The target is the zinc finger ZPR1-type domain-containing protein from Archaea.

Target sequence: MDESDLTCPACSSKDLERGTTEIDVPHFGNVVVYYLRCRSCGYRINDFGFHGNFPKEDKVEIKGKKDLEIKIVRGSGGTVIIPELGLELFPGPLAESFITNVEGLLNRFLQLMPLFEDKTKVDEIESRINDAIEGRLKFSISISDPSGVSHFVRD

Starting binder sequence: QLSYALYYIRIRNTNKKERERNKKKKKKKKYKRIKLGGRLFEAVQWTSEDGDLWLQKSQAADDEEEEQ

The two are predicted to dock like this:
Amino acid sequence: MDESDLTCPACSSKDLERGTTEIDVPHFGNVVVYYLRCRSCGYRINDFGFHGNFPKEDKVEIKGKKDLEIKIVRGSGGTVIIPELGLELFPGPLAESFITNVEGLLNRFLQLMPLFEDKTKVDEIESRINDAIEGRLKFSISISDPSGVSHFVRD
Amino acid sequence: QLSYALYYIRIRNTNKKERERNKKKKKKKKYKRIKLGGRLFEAVQWTSEDGDLWLQKSQAADDEEEEQ
Repeated sequence: MDESDLTCPACSSKDLERGTTEIDVPHFGNVVVYYLRCRSCGYRINDFGFHGNFPKEDKVEIKGKKDLEIKIVRGSGGTVIIPELGLELFPGPLAESFITNVEGLLNRFLQLMPLFEDKTKVDEIESRINDAIEGRLKFSISISDPSGVSHFVRD
Repeated sequence: QLSYALYYIRIRNTNKKERERNKKKKKKKKYKRIKLGGRLFEAVQWTSEDGDLWLQKSQAADDEEEEQ
């Protein structure tokens, strides 16, 4: 990474705060968090790093409400696909990483549905997402990450 | 001003009739600014040639978060 010319990708300010911190996350061990924050406009991103690598692809089956507790690490390069819902999430160039569980992932999709203009389609998708959250649908989640960061944790 | 995407969401359109109709349409992008948890985001949504719905979520560069 070339750090010699750091400007905010959103506003071009040079007033940037960046760094790393390490946290001990239960079931994950030490997680390195990389962050960037622009003091001028508030633009910010976080990304995760881990010791070692996980498989570049992982998949879980959600067969009942208990499976909604399965934990998800989605690194900034992770692609998430839920074929039964027709939902896919692809990384952007400055994608923010997140750690959540299956229910949290579904809520992330649900939170974005009102932003689509096709309200008839949105209503259909929201209904199916809610069914999934309530344990009324069986589905699978696939995650793919060339960096080997994204994975599921089954407790 | 360029806004860098945090991620993209695709909603697959499996309806064959709608997919054929959408192949003949121009792609159209709609911009919105949204506030989630006190943070300002930009959203761009469009329909692809295959009829899939797309959304790009970006963190907004605008520092109007405290307005209201």

Nothing here was measured in a lab: every structure and every effect on binding is a model's prediction.

Q: What happens with Q to M at position 1, R to H at 12 and K to T at 30?

A: This step is computed to be strongly unfavorable, and the variant has no reliable docked position. Binder R12, just past the first strand, had made a backbone hydrogen bond to target G86 and rested against E88. With the other two positions contributing little contact, losing that arginine is the likeliest cause.

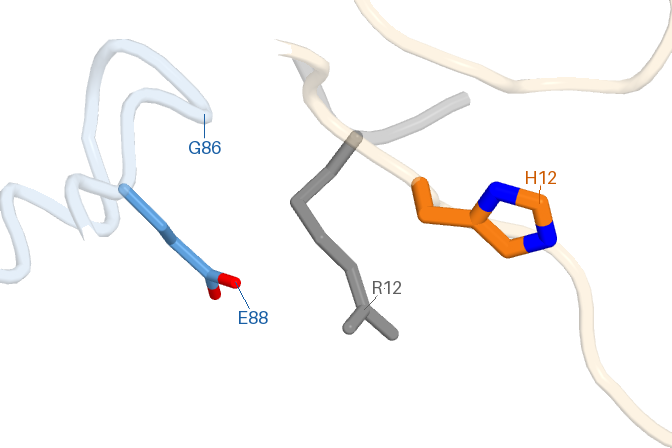
R to H at position 12 near target G86 and E88, overlaid on the parent's pose, with the old side chain gray, the new one orange and target residues blue. Each close-up shows one of several predicted models, with close polar atoms joined by dashes; a bond that most other predictions lack is treated as absent in the text.

Q: What about Y to N at position 4, K to R at 35 and R to G at 39?

A: The computed effect is neutral, so the parent sequence stays. In the binder's opening loop, N4 keeps target L94 but lets go of P9 and P93. Glycine at 39 gives up a salt bridge to target E96 while removing a positive charge near R44, effects that may cancel.

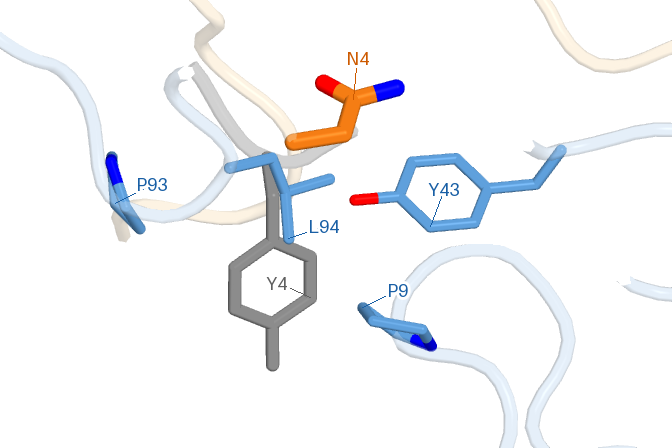
Y to N at position 4, with target P9, Y43, P93 and L94.

Q: How do Q to S at position 1, L to T at 55 and A to N at 61 fare?

A: Together they are computed to be very unfavorable. No convincing complex forms. Binder L55, in the fourth strand, had covered target L115 and F116, and a shorter, polar threonine may suit that greasy surface poorly.

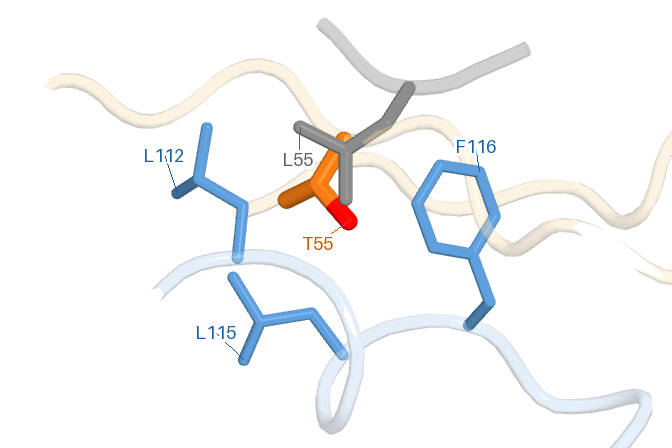
L to T at position 55, overlaid on the parent's pose beside target L112, L115 and F116.

Q: What comes of Y to F at position 7 with Q to T at 45?

A: The pair is computed to be favorable and gives the new parent sequence. Binder F7, in the first strand, lies against target L89 and L112 as tyrosine did, minus the hydroxyl. In the third strand, position 45 trades target E117 for F116. Either substitution could improve the nonpolar fit.

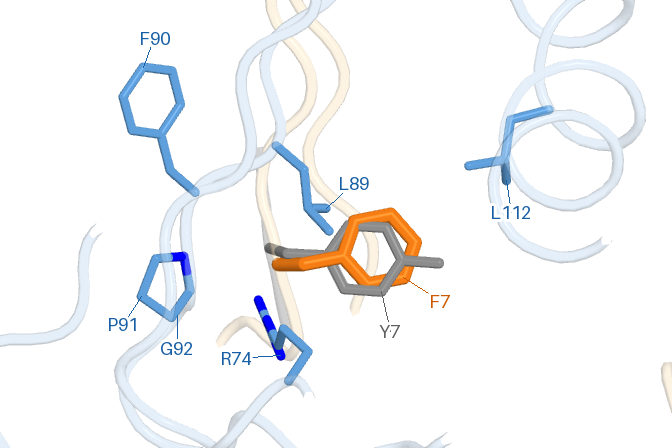
Y to F at position 7, among target residues including L89 and L112.

Q: And R to L at position 10, L to F at 55 and Q to E at 59?

A: These are computed to be strongly unfavorable, leaving the binding position uncertain. Binder R10 had paired backbones with target E88 and formed a salt bridge to it, which leucine cannot do. The binder residues against target L115, F116 and Y43 change too, so the blame may be shared.

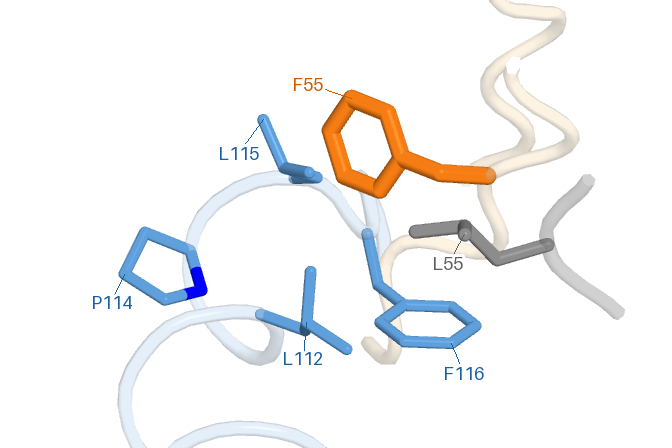
L to F at position 55, overlaid on the parent's pose near target L115 and F116.

Q: What follows from F to Y at position 7, F to P at 41 and S to P at 48?

A: A heavily unfavorable result is computed, with no dependable pose. The starting binder docked with Y7, so suspicion falls on the prolines. Neither site held the target, but both lie in the binder's third strand, where proline removes a backbone hydrogen bond donor and could disrupt the fold.

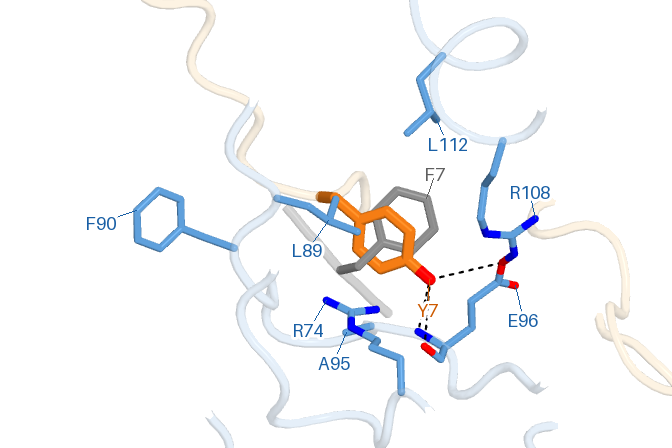
F to Y at position 7, with target residues including L89 and L112.

Q: How about Y to N at position 4, I to V at 9 and K to R at 35?

A: This set is computed to be favorable, and all three carry forward. Binder V9 keeps target F109 but releases L89, L112 and F116, while N4 only brushes L94. Elsewhere, binder L53 reaches target D118. The other two substitutions appeared in an earlier neutral step, which hints at valine, but the contacts do not explain the gain.

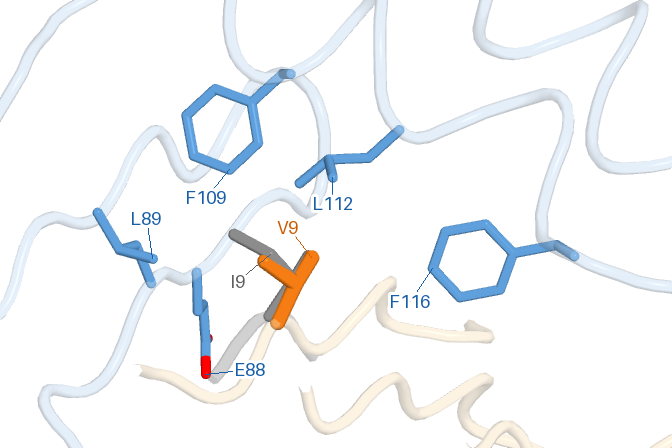
I to V at position 9, near target L89, F109, L112 and F116.

Q: What do E to K at position 18, A to T at 61 and E to K at 65 do?

A: They are computed to make little difference and are not kept. Binder loop residue T61 settles against target A10, C41 and Y43 without evident benefit. Both charge reversals are at sites with no lasting target contact.

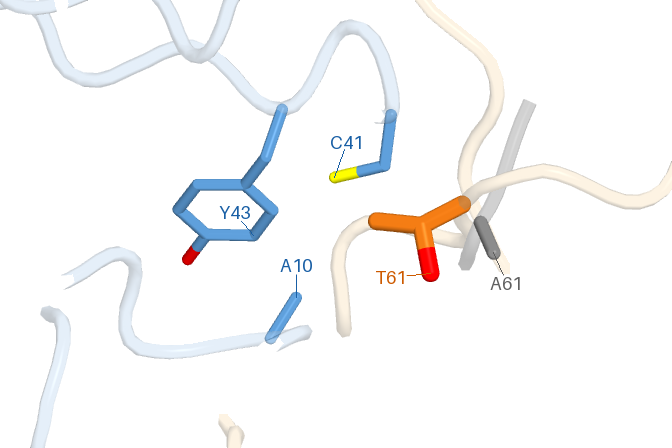
A to T at position 61, with target A10, C41 and Y43.

Q: What is the effect of R to F at position 39, T to Y at 45 and E to D at 65?

A: It is computed to be sharply unfavorable. Binder F39 rests on target G42, losing arginine's salt bridge to E96 and hydrogen bond to the R44 backbone. Binder Y45 shifts from target F116 to E117. Since glycine was tolerated at 39 earlier, aromatic bulk at either site may matter more than the lost charge.

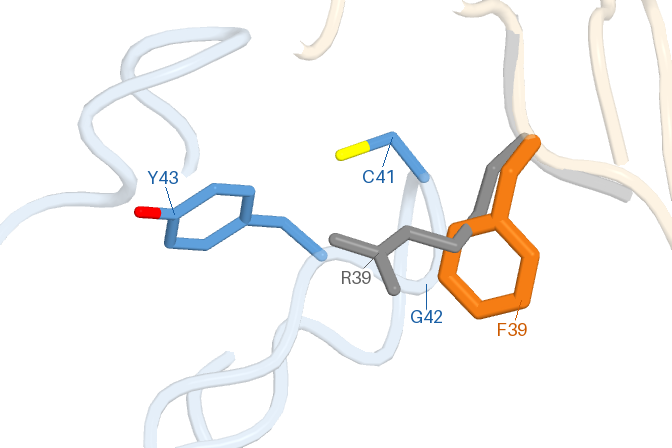
R to F at position 39 near target C41, G42 and Y43, with the old binder overlaid on the new pose.

Q: What about N to E at position 4 with V to F at 9?

A: Predicted binding is essentially unchanged, and the parent sequence stands. Binder F9 spreads across a target patch including L87, L89, F109, L112, M113 and F116, while E4 meets P93 and L94. Position 9 seems to accept nonpolar residues of quite different sizes.

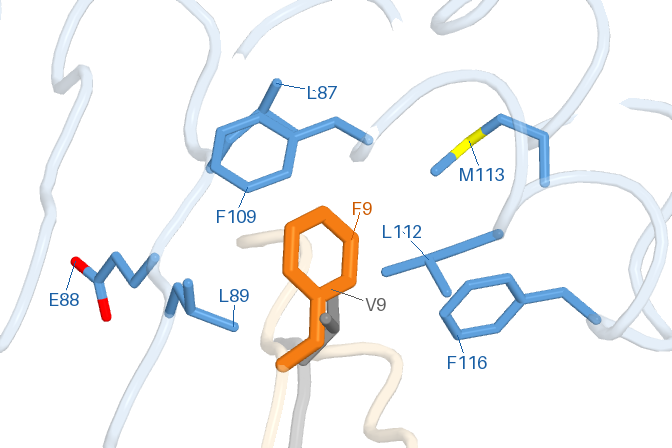
V to F at position 9, amid target residues including L89, F109 and F116.

Q: Where do L to D at position 2, S to P at 3 and N to L at 22 lead?

A: The combination is computed to be favorable and becomes the parent sequence. Binder D2 and P3 only graze the target around P93, though proline may stiffen their loop. In the binder's helix, L22 now leans on target D118, and nearby binder K25 gains a salt bridge to it. That new anchor could explain the gain, but no substitution is tested alone.

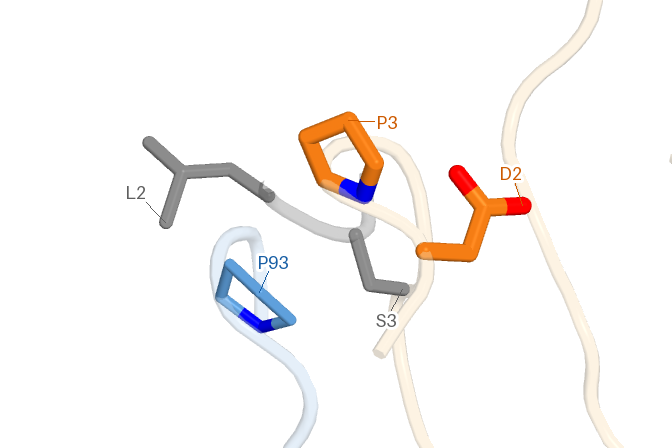
S to P at position 3 and L to D at 2, beside target P93.

Q: How do K to R at position 25, I to M at 34 and L to A at 55 turn out?

A: They are computed to be unfavorable. Binder R25 loses the salt bridge to target D118. Binder M34, in the second strand, hardly reaches target L115, and A55 retains only F116. Binder A43 and T45 move onto L115, apparently without making up the loss.

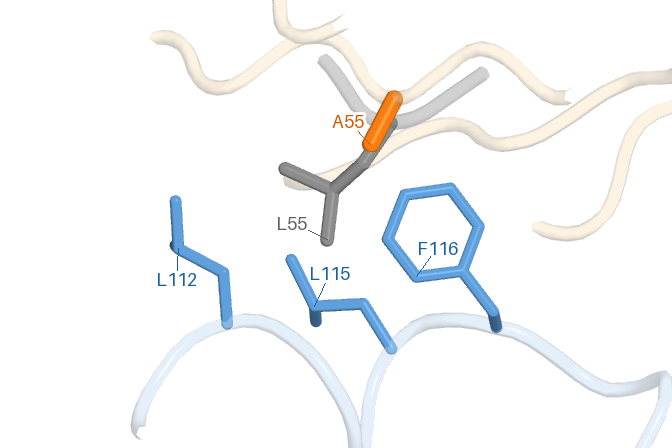
L to A at position 55, with target L112, L115 and F116.

Q: What happens with R to E at position 10, R to Q at 12 and K to T at 32?

A: The step is computed to be severely unfavorable, and the model cannot place the binder with confidence. Both binder arginines had formed salt bridges with target E88. Replacing them with an acid and a neutral residue plausibly turns attraction into repulsion.

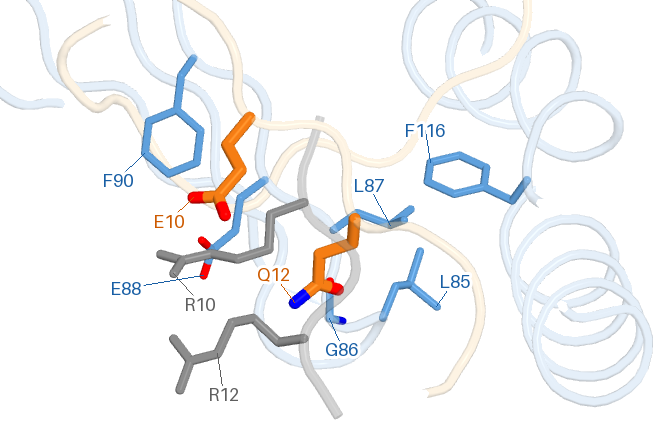
R to Q at position 12 and R to E at 10, overlaid on the parent's pose near target G86, E88 and F90.

Q: And Y to R at position 8, R to S at 10 and I to T at 11?

A: The computed result is strongly unfavorable, with no trustworthy pose. All three sit in the binder's first strand. Y8 had lain against target F90 and G92, R10 had bridged to E88, and I11 had nestled among M113, F116, K121 and I125. Charge pairing and nonpolar packing probably both suffer.

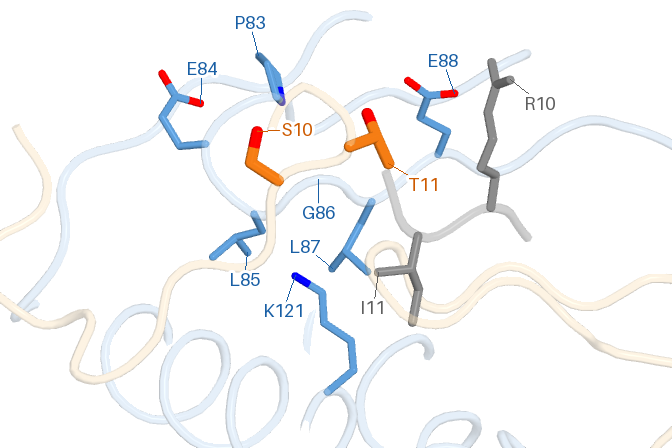
I to T at position 11 and R to S at 10, overlaid on the parent's pose near target L87, E88 and K121.

Q: What do R to K at position 33 and E to A at 67 bring?

A: Their effect is computed to be neutral, and neither is retained. Neither site steadily touches the target, and a new hydrogen bond from the binder's G37 backbone to target R44 brings no clear benefit.

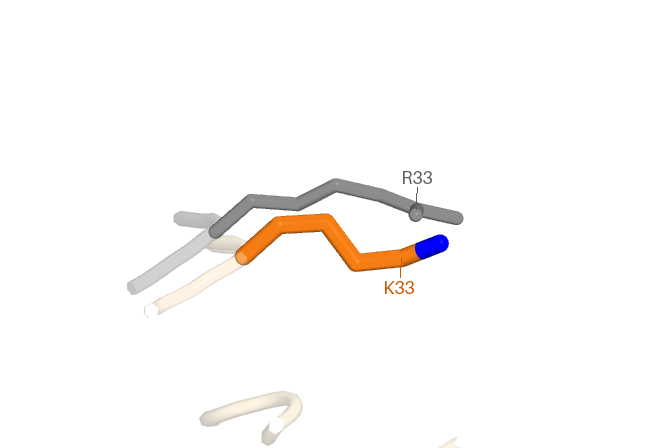
R to K at position 33, with no target residue close enough to draw.

Q: How about D to E at position 2, A to P at 43 and E to Q at 66?

A: This is computed to be very unfavorable. Binder P43 sits more closely on target L115, while binder L6 loses target E96. These small shifts hardly explain the drop, but proline may again be distorting the third strand.

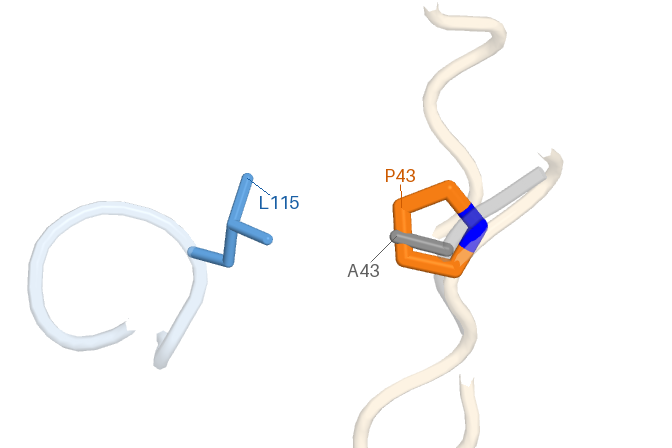
A to P at position 43, beside target L115.

Q: What comes of F to Q at position 7, Y to M at 8 and L to N at 22?

A: The trio is computed to be unfavorable. Polar binder Q7 only skims target L89 and L112. Binder M8 keeps the backbone bond to target F90 but not the ring's packing. Binder N22 leaves target D118, and the salt bridges from binder R21 and K25 vanish too. Any of these losses could contribute.

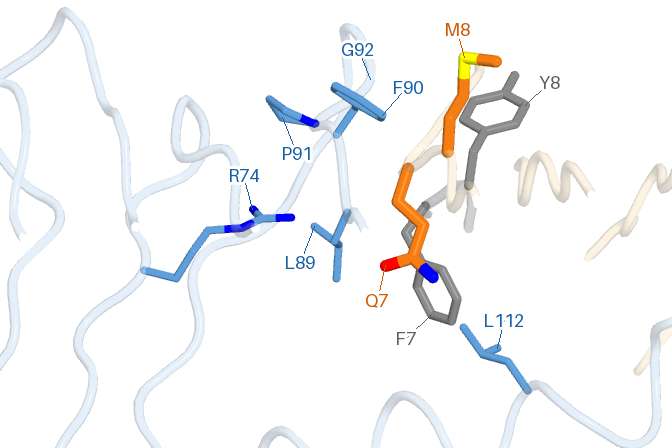
F to Q at position 7 and Y to M at 8, near target L89, F90, G92 and L112.

Q: What about R to K at position 12 with I to R at 34?

A: An unfavorable change is computed. Binder K12 preserves the backbone bond to target G86 but loses the E88 salt bridge, suggesting that positive charge alone is not enough. Binder R34 abandons target L115, a poor partner for a charged side chain.

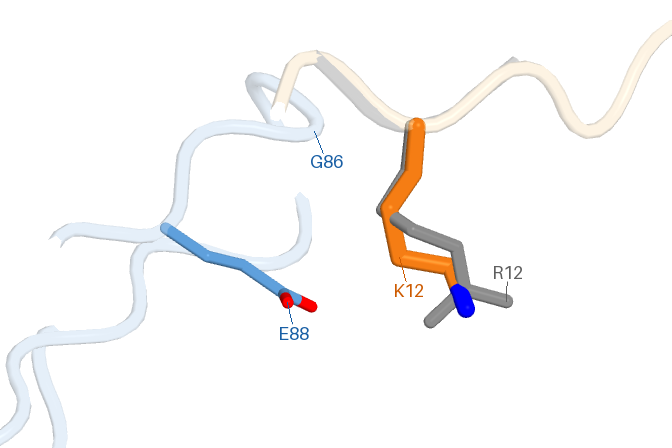
R to K at position 12, with target G86 and E88.

The best design is the parent sequence reached in step 11, computed to be far more favorable than the start, with a confidently modelled interface. It carries D2, P3, N4, F7, V9, L22, R35 and T45.

Final binder sequence: QDPNALFYVRIRNTNKKERERLKKKKKKKKYKRIRLGGRLFEAVTWTSEDGDLWLQKSQAADDEEEEQ

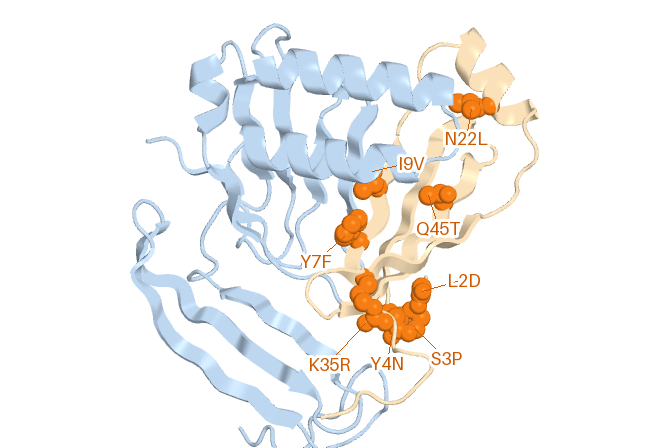
The final complex, with the target pale blue, the binder pale orange and side chains that differ from the start as orange spheres.

The predictions favor a binder whose residues 5 to 12 run along the target, making backbone hydrogen bonds to its L94, G92, F90, E88 and G86. Binder positions 7, 9 and 11 suit nonpolar side chains facing target L89, F109, L112, M113 and F116, and extra bulk at 9 brings no clear gain. On the strand's other face, the favored residues are tyrosine at 8 against target F90 and arginines at 10 and 12 for target E88.

Beyond that strand, the predictions favor binder I34, L53 and L55 over target L115 and F116, and binder R21, L22 and K25 around target D118. They disfavor prolines in the third strand, aromatics at 39 and 45 together, polar replacements at the nonpolar contacts, and losing either arginine beside target E88. Because every step combines substitutions, these position-by-position preferences remain inferences.